Designing a minibinder for a LytTR-type domain protein

The target is an HTH LytTR-type domain-containing protein from Bacteroidota, possibly a single domain of it. Its site combines strands and loops, with hydrophobic side chains among polar and charged ones.

Target sequence: MKPVETGDQPVEYIFAGGMSFRYLNMLLNEELTIMRRKDTGSGEIPDAGKRILVRKGREFMVIRYEDVAYFFIENGVSYLIDAKSHCKYIMAQPLRNIELTVNSKYFFRVTKKYLVNINAVVKFRPMKKGKLEVQLSPDPKEAVVISQLKAGTFKRWLMEN

The starting binder, 63 residues in three helices: DEDKDLERLIKKAREIAKKNGLSEEDIQLLKHFVMYNMEDGKTEEEILKAIKVMIDELIKQQQ

Predicted structure:
């Protein structure tokens, strides 16, 4: 466990994807290390206590995964919504990368655009052709409709977790 | 070749961000966005369009 320091020391944070910000930055920036490890050990489930560093104006905010209501995509940009503040924060990672790092017990990819925390699901109702309309908290800007293909899996996920 | 495309795209993002008064931390966020999305197979056009959205959002947060 590395201490968090003020001053000149960089603070180590975990982005979605399981890599520390400092380590990822080293791989992608100065050296342009071409040797990418195929260890995309995406099968590892991150600790539920993991935190995400985001920007809010001049401040860095620390958000715990359990405090995220949902991640979503808008205009090609991934965001997270904080369950407590309802604030929206920019994510650098595509939703696909985020999905690989979160605990599937608590997060479910309801659509191509939404990756939701189980605690953000308020209710759902059946629609035509086996689809489900899902109500999230906080309210999203658009209707969230789960395909027939995913409806059964979504219901099981809700009941078992 | 792909490394050259990455470097060019990051340079463009940095230039746009600096013109808009964004901090070095915001520039690092944009750099990571470029890296992740190129690896995810996004086109340069898609990435640049999204960068403009991100920069607008970041500017609003400074107010």
């Amino acid at each position: 466990m590395k201490p968090v320091e003020t001053g000149d020391q960089p603070v180590e944070y975990i982005f979605a994807g399981g890599m520390s910000f400092r380590y990822l930055n080293m791989l992608l920036n100065e050296e342009l290390t071409i040797m990418r490890r195929k260890d995309t050990g995406s099968g590892e489930i991150p600790d539920a206590g993991k935190r995400i560093l985001v920007r809010k104006g001049r401040e860095f905010m620390v958000i715990r995964y359990e405090d995220v209501a949902y991640f979503f995509i808008e205009n090609g940009v991934s965001y997270l919504i904080d369950a407590k503040s309802h604030c929206k924060y920019i994510m650098a990672q595509p939703l696909r990368n985020i999905e690989l790092t979160v605990n599937s017990k608590y997060f479910f990819r309801v659509t191509k655009k939404y990756l939701v925390n189980i605690n953000a699901v308020v209710k759902f109702r059946p629609m035509k052709k086996g689809k489900l309309e899902v109500q999230l908290s906080p309210d999203p800007k658009e209707a969230v409709v789960i395909s027939q293909l995913k409806a059964g899996t979504f219901k099981r996920w809700l009941m078992e977790n | 070749d792909e490394d050259k495309d990455l470097e060019r795209l990051i340079k463009k993002a940095r230039e746009i961000a600096k013109k808009n008064g964004l901090s070095e931390e915001d520039i690092q966020l944009l750099k990571h966005f470029v890296m992740y999305n190129m690896e995810d197979g996004k086109t340069e056009e898609e990435i640049l369009k999204a960068i403009k959205v991100m920069i607008d959002e970041l500017i609003k947060q400074q107010q």

All structures and outcomes here are computed, so read every effect on binding as a prediction.

Initially, Leu29, Phe33 and Tyr36 on the binder's second helix lie along the target stretch from Ile90 to Pro94. Val53 and Met54 on its third helix meet target Val77. Binder Asp26, Asp40 and Glu57 form salt bridges with target Arg55, Arg96 and Lys88, respectively. Each round makes replacements in the best binder so far, called the reference.

1. What do Asp3Glu, Gln28Tyr and Val53Ser do together? Predicted affinity is about the same, and the reference stays. Binder positions 3 and 28 contribute little contact before or after. The small, polar serine only grazes target Asn75 and Val77, which valine covers. Gains elsewhere may compensate, as binder Phe33 reaches target Val77 and binder Met54 reaches target Ile90.

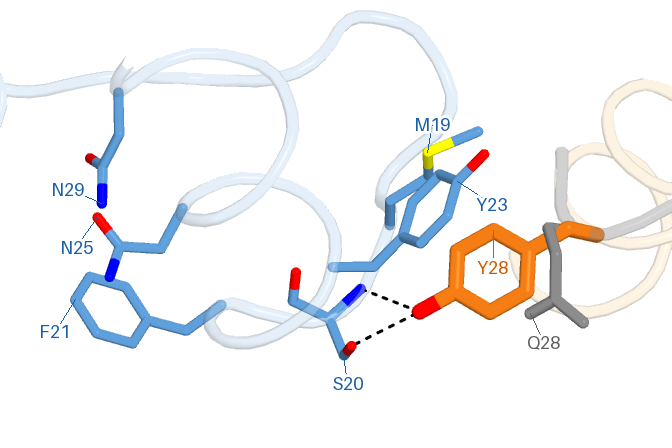
Gln28Tyr near target Ser20, Phe21 and Tyr23, with the old side chain gray, the new one orange and target residues blue. Only one of the repeated predictions is pictured each time, with dashes for its possible hydrogen bonds; the description keeps to bonds found in a majority of the models.

2. How does the binder fare with Met35His and Glu57Gln? It is less likely to bind, by the model, and neither is kept. Binder position 35 stays off the interface. Gln57 still rests against target Tyr79 and Ile90, but a neutral amide cannot keep the salt bridge to target Lys88. That loss may explain the result, although binder Leu29 also slips off target Ile90.

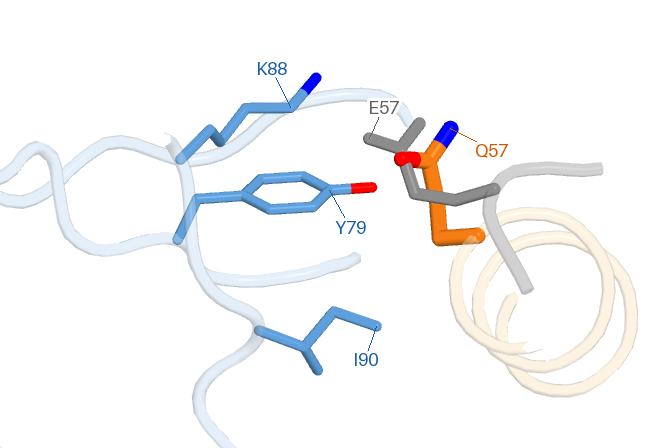
Glu57Gln with target Tyr79, Lys88 and Ile90.

3. What follows from Asp40Asn and Val53Glu? Predicted affinity is far lower, so the reference stands. The variant cannot be placed reliably, leaving only the old contacts to reason from. Asn40 lacks the charge that pairs with target Arg96, while Glu53 would bring a charge beside the target's hydrophobic Val77. Either could be costly.

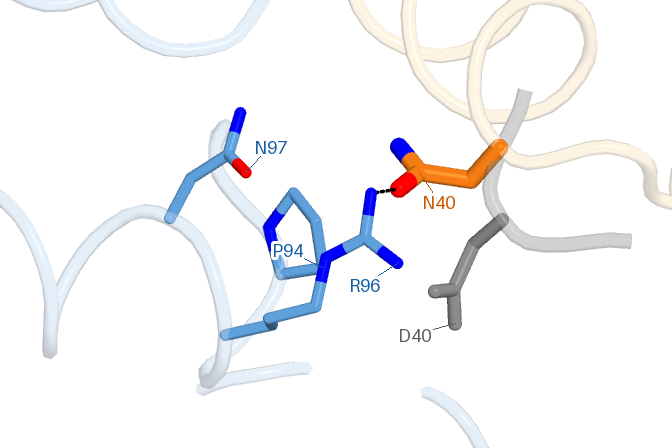
Asp40Asn with target Pro94, Arg96 and Asn97.

4. What about Lys31Phe alone? By the model, binding is much less likely, and lysine stays. Where lysine has no lasting contact, the ring finds target Val11, Ile14 and Phe15. The binder shifts, and its Leu29 leaves target Ala92. A competing hydrophobic patch may be pulling it out of position, so new contacts need not mean a better fit.

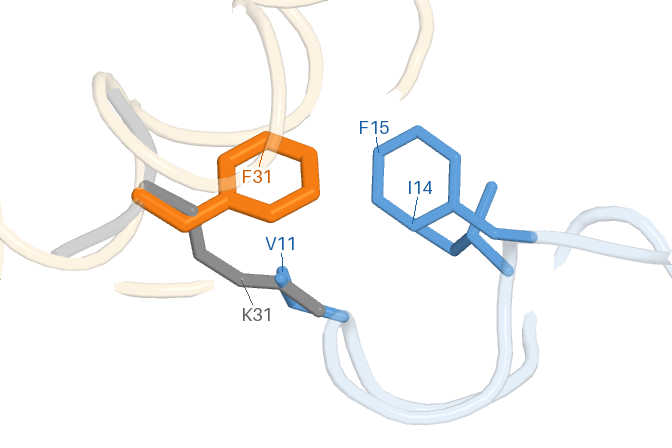
Lys31Phe with target Val11, Ile14 and Phe15, the old binder overlaid on the new pose.

5. What happens with Asn37His? Predicted affinity is higher, and this design becomes the reference. Asparagine only skims target Ala92 and Pro94. In an adjusted pose, histidine hydrogen-bonds to the backbone of the first and lies against the second. Its ring offers both a polar nitrogen and a flat face, which seems to suit this loop.

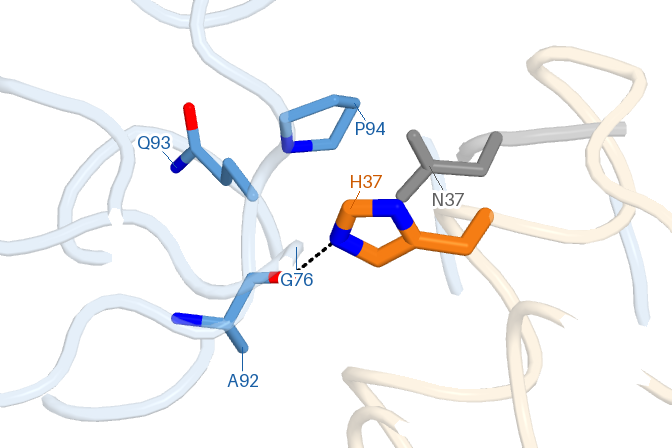
Asn37His with target Gly76, Ala92, Gln93 and Pro94.

6. Where do Asp26Asn, Lys31Thr and Val53Asn lead? Predicted affinity falls sharply, and all are discarded. No dependable pose emerges. Asn26 gives up the charge facing target Arg55, and Asn53 puts a polar amide where valine meets target Asn75 and Val77. Binder Lys31 has no regular partner to lose. Position 53 is a suspect, as in round 3, but is not isolated, and serine is tolerated there in round 1.

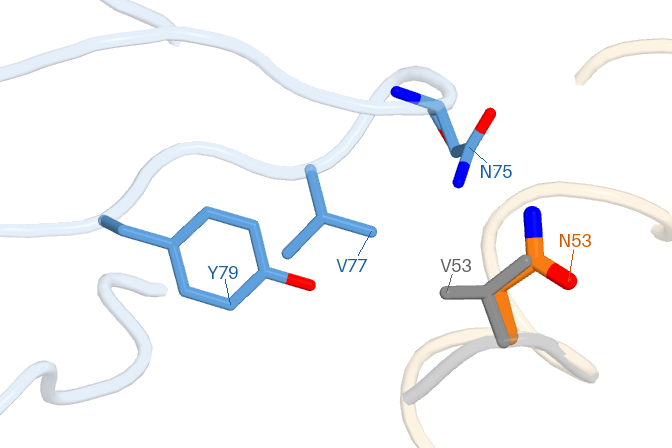
Val53Asn with target Asn75, Val77 and Tyr79, the variant overlaid on the earlier pose.

7. How do Glu7Gln, Asp26Gln and His32Asp play out? The model rates this design more likely to bind, and all three carry forward. Binder position 7 stays clear of the target, and Gln26 loses the salt bridge to target Arg55. As the binder repositions, its residue 32 trades a faint contact with target Phe15 for one with target Arg22. Charge attraction there might help, but the contacts do not clearly explain the gain.

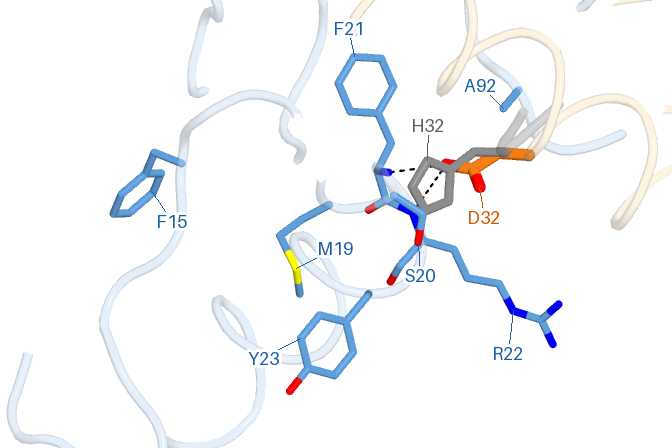
His32Asp with target Phe15, Arg22 and Ala92.

8. What is the effect of Tyr36Met, His37Ile and Ala50Thr? Predicted affinity is much lower, and the reference holds. The variant has no trustworthy placement. In the reference, binder Tyr36 spans target Arg22, Ala92, Gln93 and Pro94, a surface that methionine may cover poorly. Isoleucine cannot supply histidine's side-chain hydrogen bond, and threonine adds bulk where alanine meets target Gly76. Any of these could contribute.

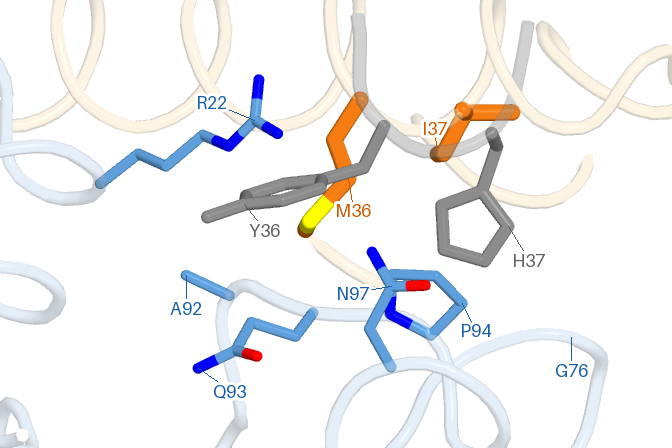
Tyr36Met and His37Ile with target Arg22, Ala92, Gln93 and Pro94.

9. What comes of Glu25Gln with Leu58Met? Predicted affinity hardly moves, and neither is adopted. Gln25 settles against target Phe60, while Met58 preserves leucine's hydrophobic contact with target Ile90. Binder Gln61 also gains a hydrogen bond to the backbone of target Lys88, without evident benefit.

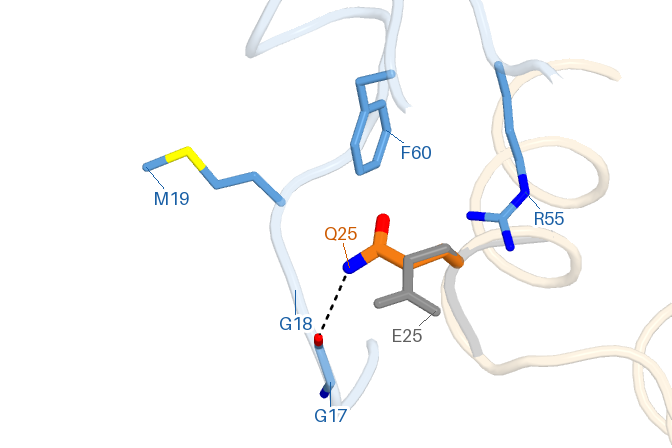
Glu25Gln with target Gly17, Arg55 and Phe60, the old binder overlaid on the new pose.

10. What does Leu29Phe do by itself? The design is about as likely to bind, by the model, so the reference keeps leucine. That side chain contacts target Ala92, and the larger ring extends to target Phe21, Ile90 and Met91 as well. There appears to be room for an aromatic group, though filling it is not enough.

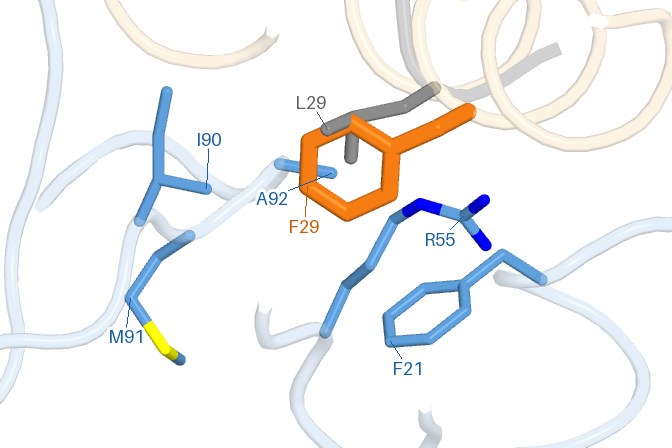
Leu29Phe with target Phe21, Ile90, Met91 and Ala92.

11. And if Leu29Phe comes with Met54Val? Predicted affinity is higher, and both enter the reference. Phe29 covers target Ile90, Met91 and Ala92. Val54 keeps methionine's contact with target Val77 and adds target Ile90, which binder Leu58 leaves. Comparison with round 10 points to the compact, branched valine, perhaps because it fits snugly against these strand residues. Whether it helps without Phe29 is untested.

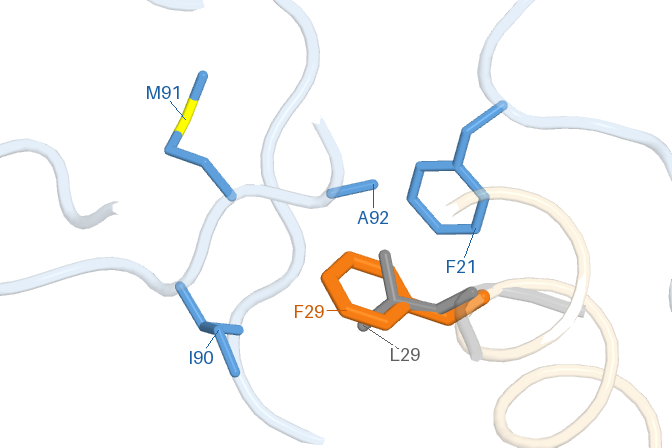
Leu29Phe beside target Phe21, Ile90, Met91 and Ala92.

12. How does Asp32Glu compare? Predicted affinity is essentially unchanged, and aspartate remains. Aspartate just brushes target Ala92, whereas the longer glutamate hydrogen-bonds to target Ser20 and the backbone of target Phe21. Such bonds may do little more than replace bonds to water.

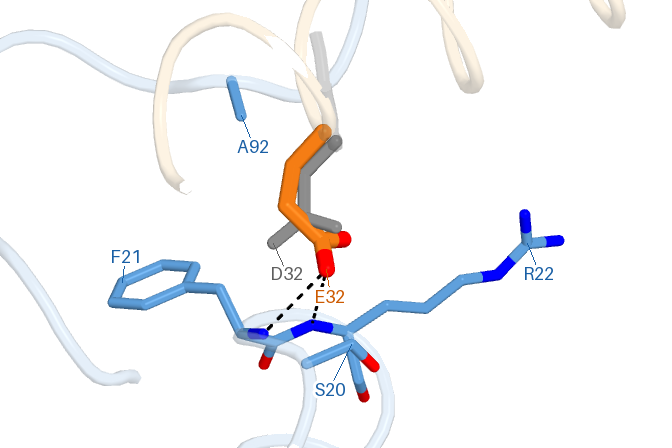
Asp32Glu with target Ser20, Phe21, Arg22 and Ala92.

13. What results from Glu25Asn, Asp32Lys and Phe33Val? Binding is less likely, by the model, and the set is dropped. Asn25 gains a hydrogen bond to target Arg55, and Lys32 stays marginal. Val33 keeps target Ala92 but loses target Val77. The binder moves, its Tyr36 leaves target Asn97, and its His37 loses the bond to the target backbone. The smaller side chain at 33 plausibly unsettles this region, though the charge reversal at 32 may also matter.

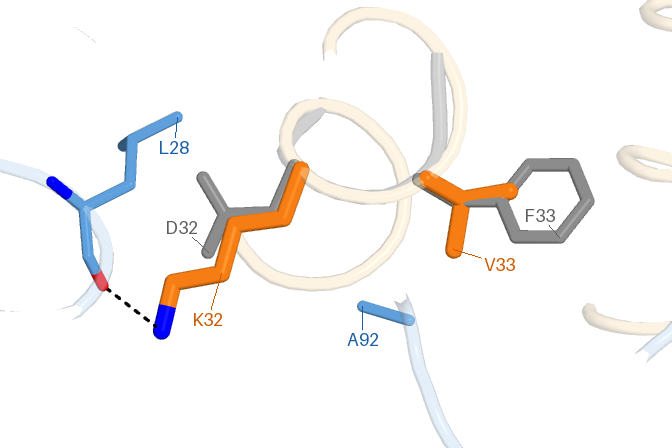
Asp32Lys and Phe33Val with target Leu28 and Ala92, the old binder overlaid on the new pose.

14. What happens when Gln26Asp restores the starting residue? Predicted affinity stays level, and the reference retains glutamine. Aspartate recovers the salt bridge to target Arg55, where glutamine has no stable partner. This single replacement suggests that the bridge adds little.

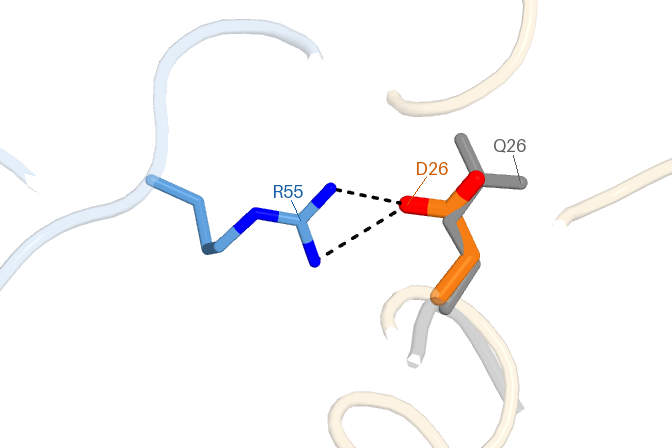
Gln26Asp with target Arg55.

15. How does Leu58Arg turn out? Predicted affinity is lower, so leucine stays. Binder Leu58 no longer has a persistent target contact, and arginine only just reaches target Ile90. Lost contacts therefore offer no explanation. A charge may be unwelcome near this hydrophobic patch, or leucine may support the binder's own fold.

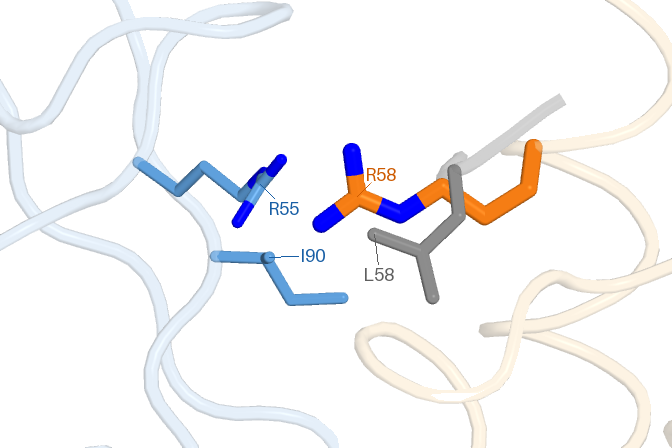
Leu58Arg with target Arg55 and Ile90.

16. What do Lys11Ala, Met35Val and Glu39Lys bring? The model finds binding about equally likely, and the reference is unchanged. None of these binder positions engages the target consistently, before or after, which probably explains why even a charge reversal is tolerated.

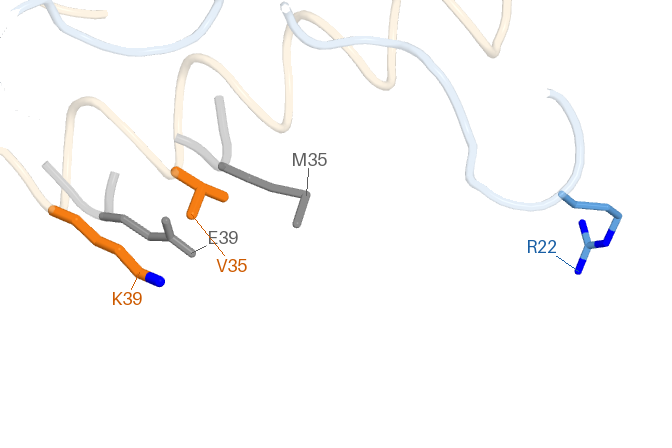
Glu39Lys and Met35Val with target Arg22.

17. What about Asp32Pro, Glu57Arg and Gln61His? Predicted affinity is far lower, and none is retained. The variant's position is too uncertain to read contacts from. Proline may distort the binder's second helix. Arg57 displaces a glutamate that hydrogen-bonds to target Tyr79, and would put positive charge near target Lys88. Binder Gln61 has only glancing contacts to lose, but the three effects cannot be separated.

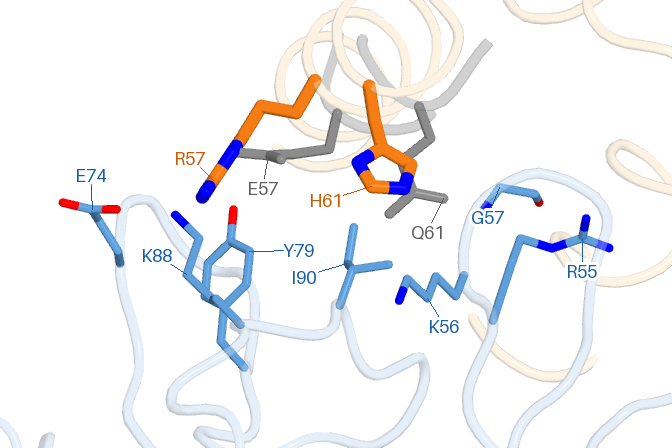
Glu57Arg and Gln61His with target Arg55, Tyr79, Lys88 and Ile90, the variant overlaid on the earlier pose.

18. How do Lys11Ala, Glu39Lys and Gln62Asn fare? Predicted affinity is similar, and the reference stays. Neither the old nor the new side chains hold on to the target, echoing round 16.

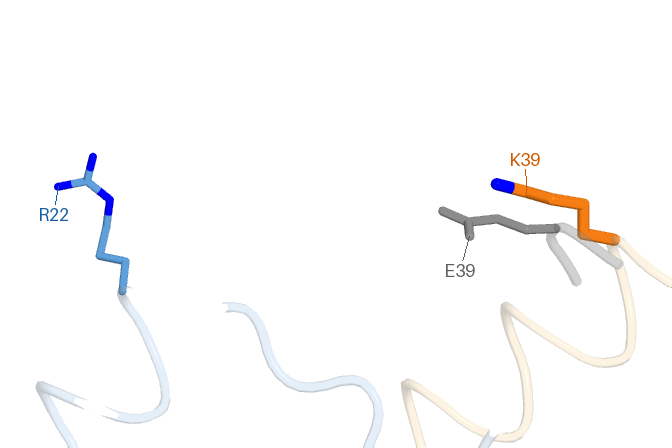
Glu39Lys with target Arg22.

The best design overall comes from round 11 and carries Glu7Gln, Asp26Gln, Leu29Phe, His32Asp, Asn37His and Met54Val. Its predicted affinity is far higher than the starting binder's, and its interface is modelled with confidence.

Final sequence: DEDKDLQRLIKKAREIAKKNGLSEEQIQFLKDFVMYHMEDGKTEEEILKAIKVVIDELIKQQQ

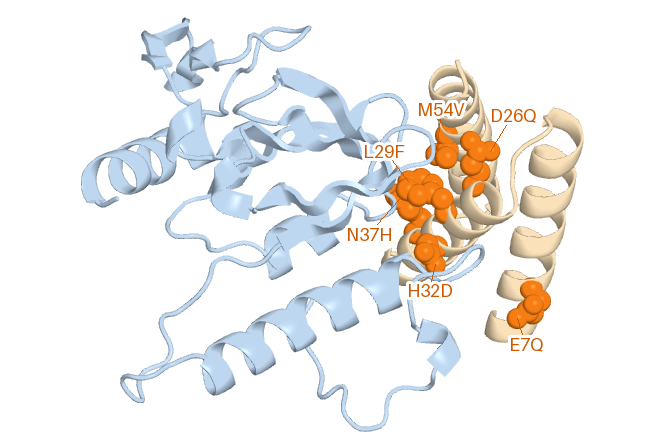
The final complex, with the target pale blue, the binder pale orange and side chains that differ from the start as orange spheres.

The predictions favor a binder that covers target Val77 and the stretch from Ile90 to Pro94. On the binder's second helix, that means aromatic side chains at 33 and 36, and histidine at 37 to hydrogen-bond to the backbone of target Ala92. Binder Phe29 is favored together with a compact valine at 54, beside Val53 on the third helix. Two binder acids complete the interface, with Asp40 facing target Arg96 and Glu57 facing target Tyr79. The evidence is most direct for binder His37, since the others change only in combination.

The predictions argue against phenylalanine at binder position 31 and arginine at 58. Less certainly, they discourage shrinking 33, removing the rings at 36 and 37 or the acids at 40 and 57, and placing proline at 32 or glutamate or asparagine at 53. Extra polar contacts from binder positions 26 and 32 bring no clear predicted gain.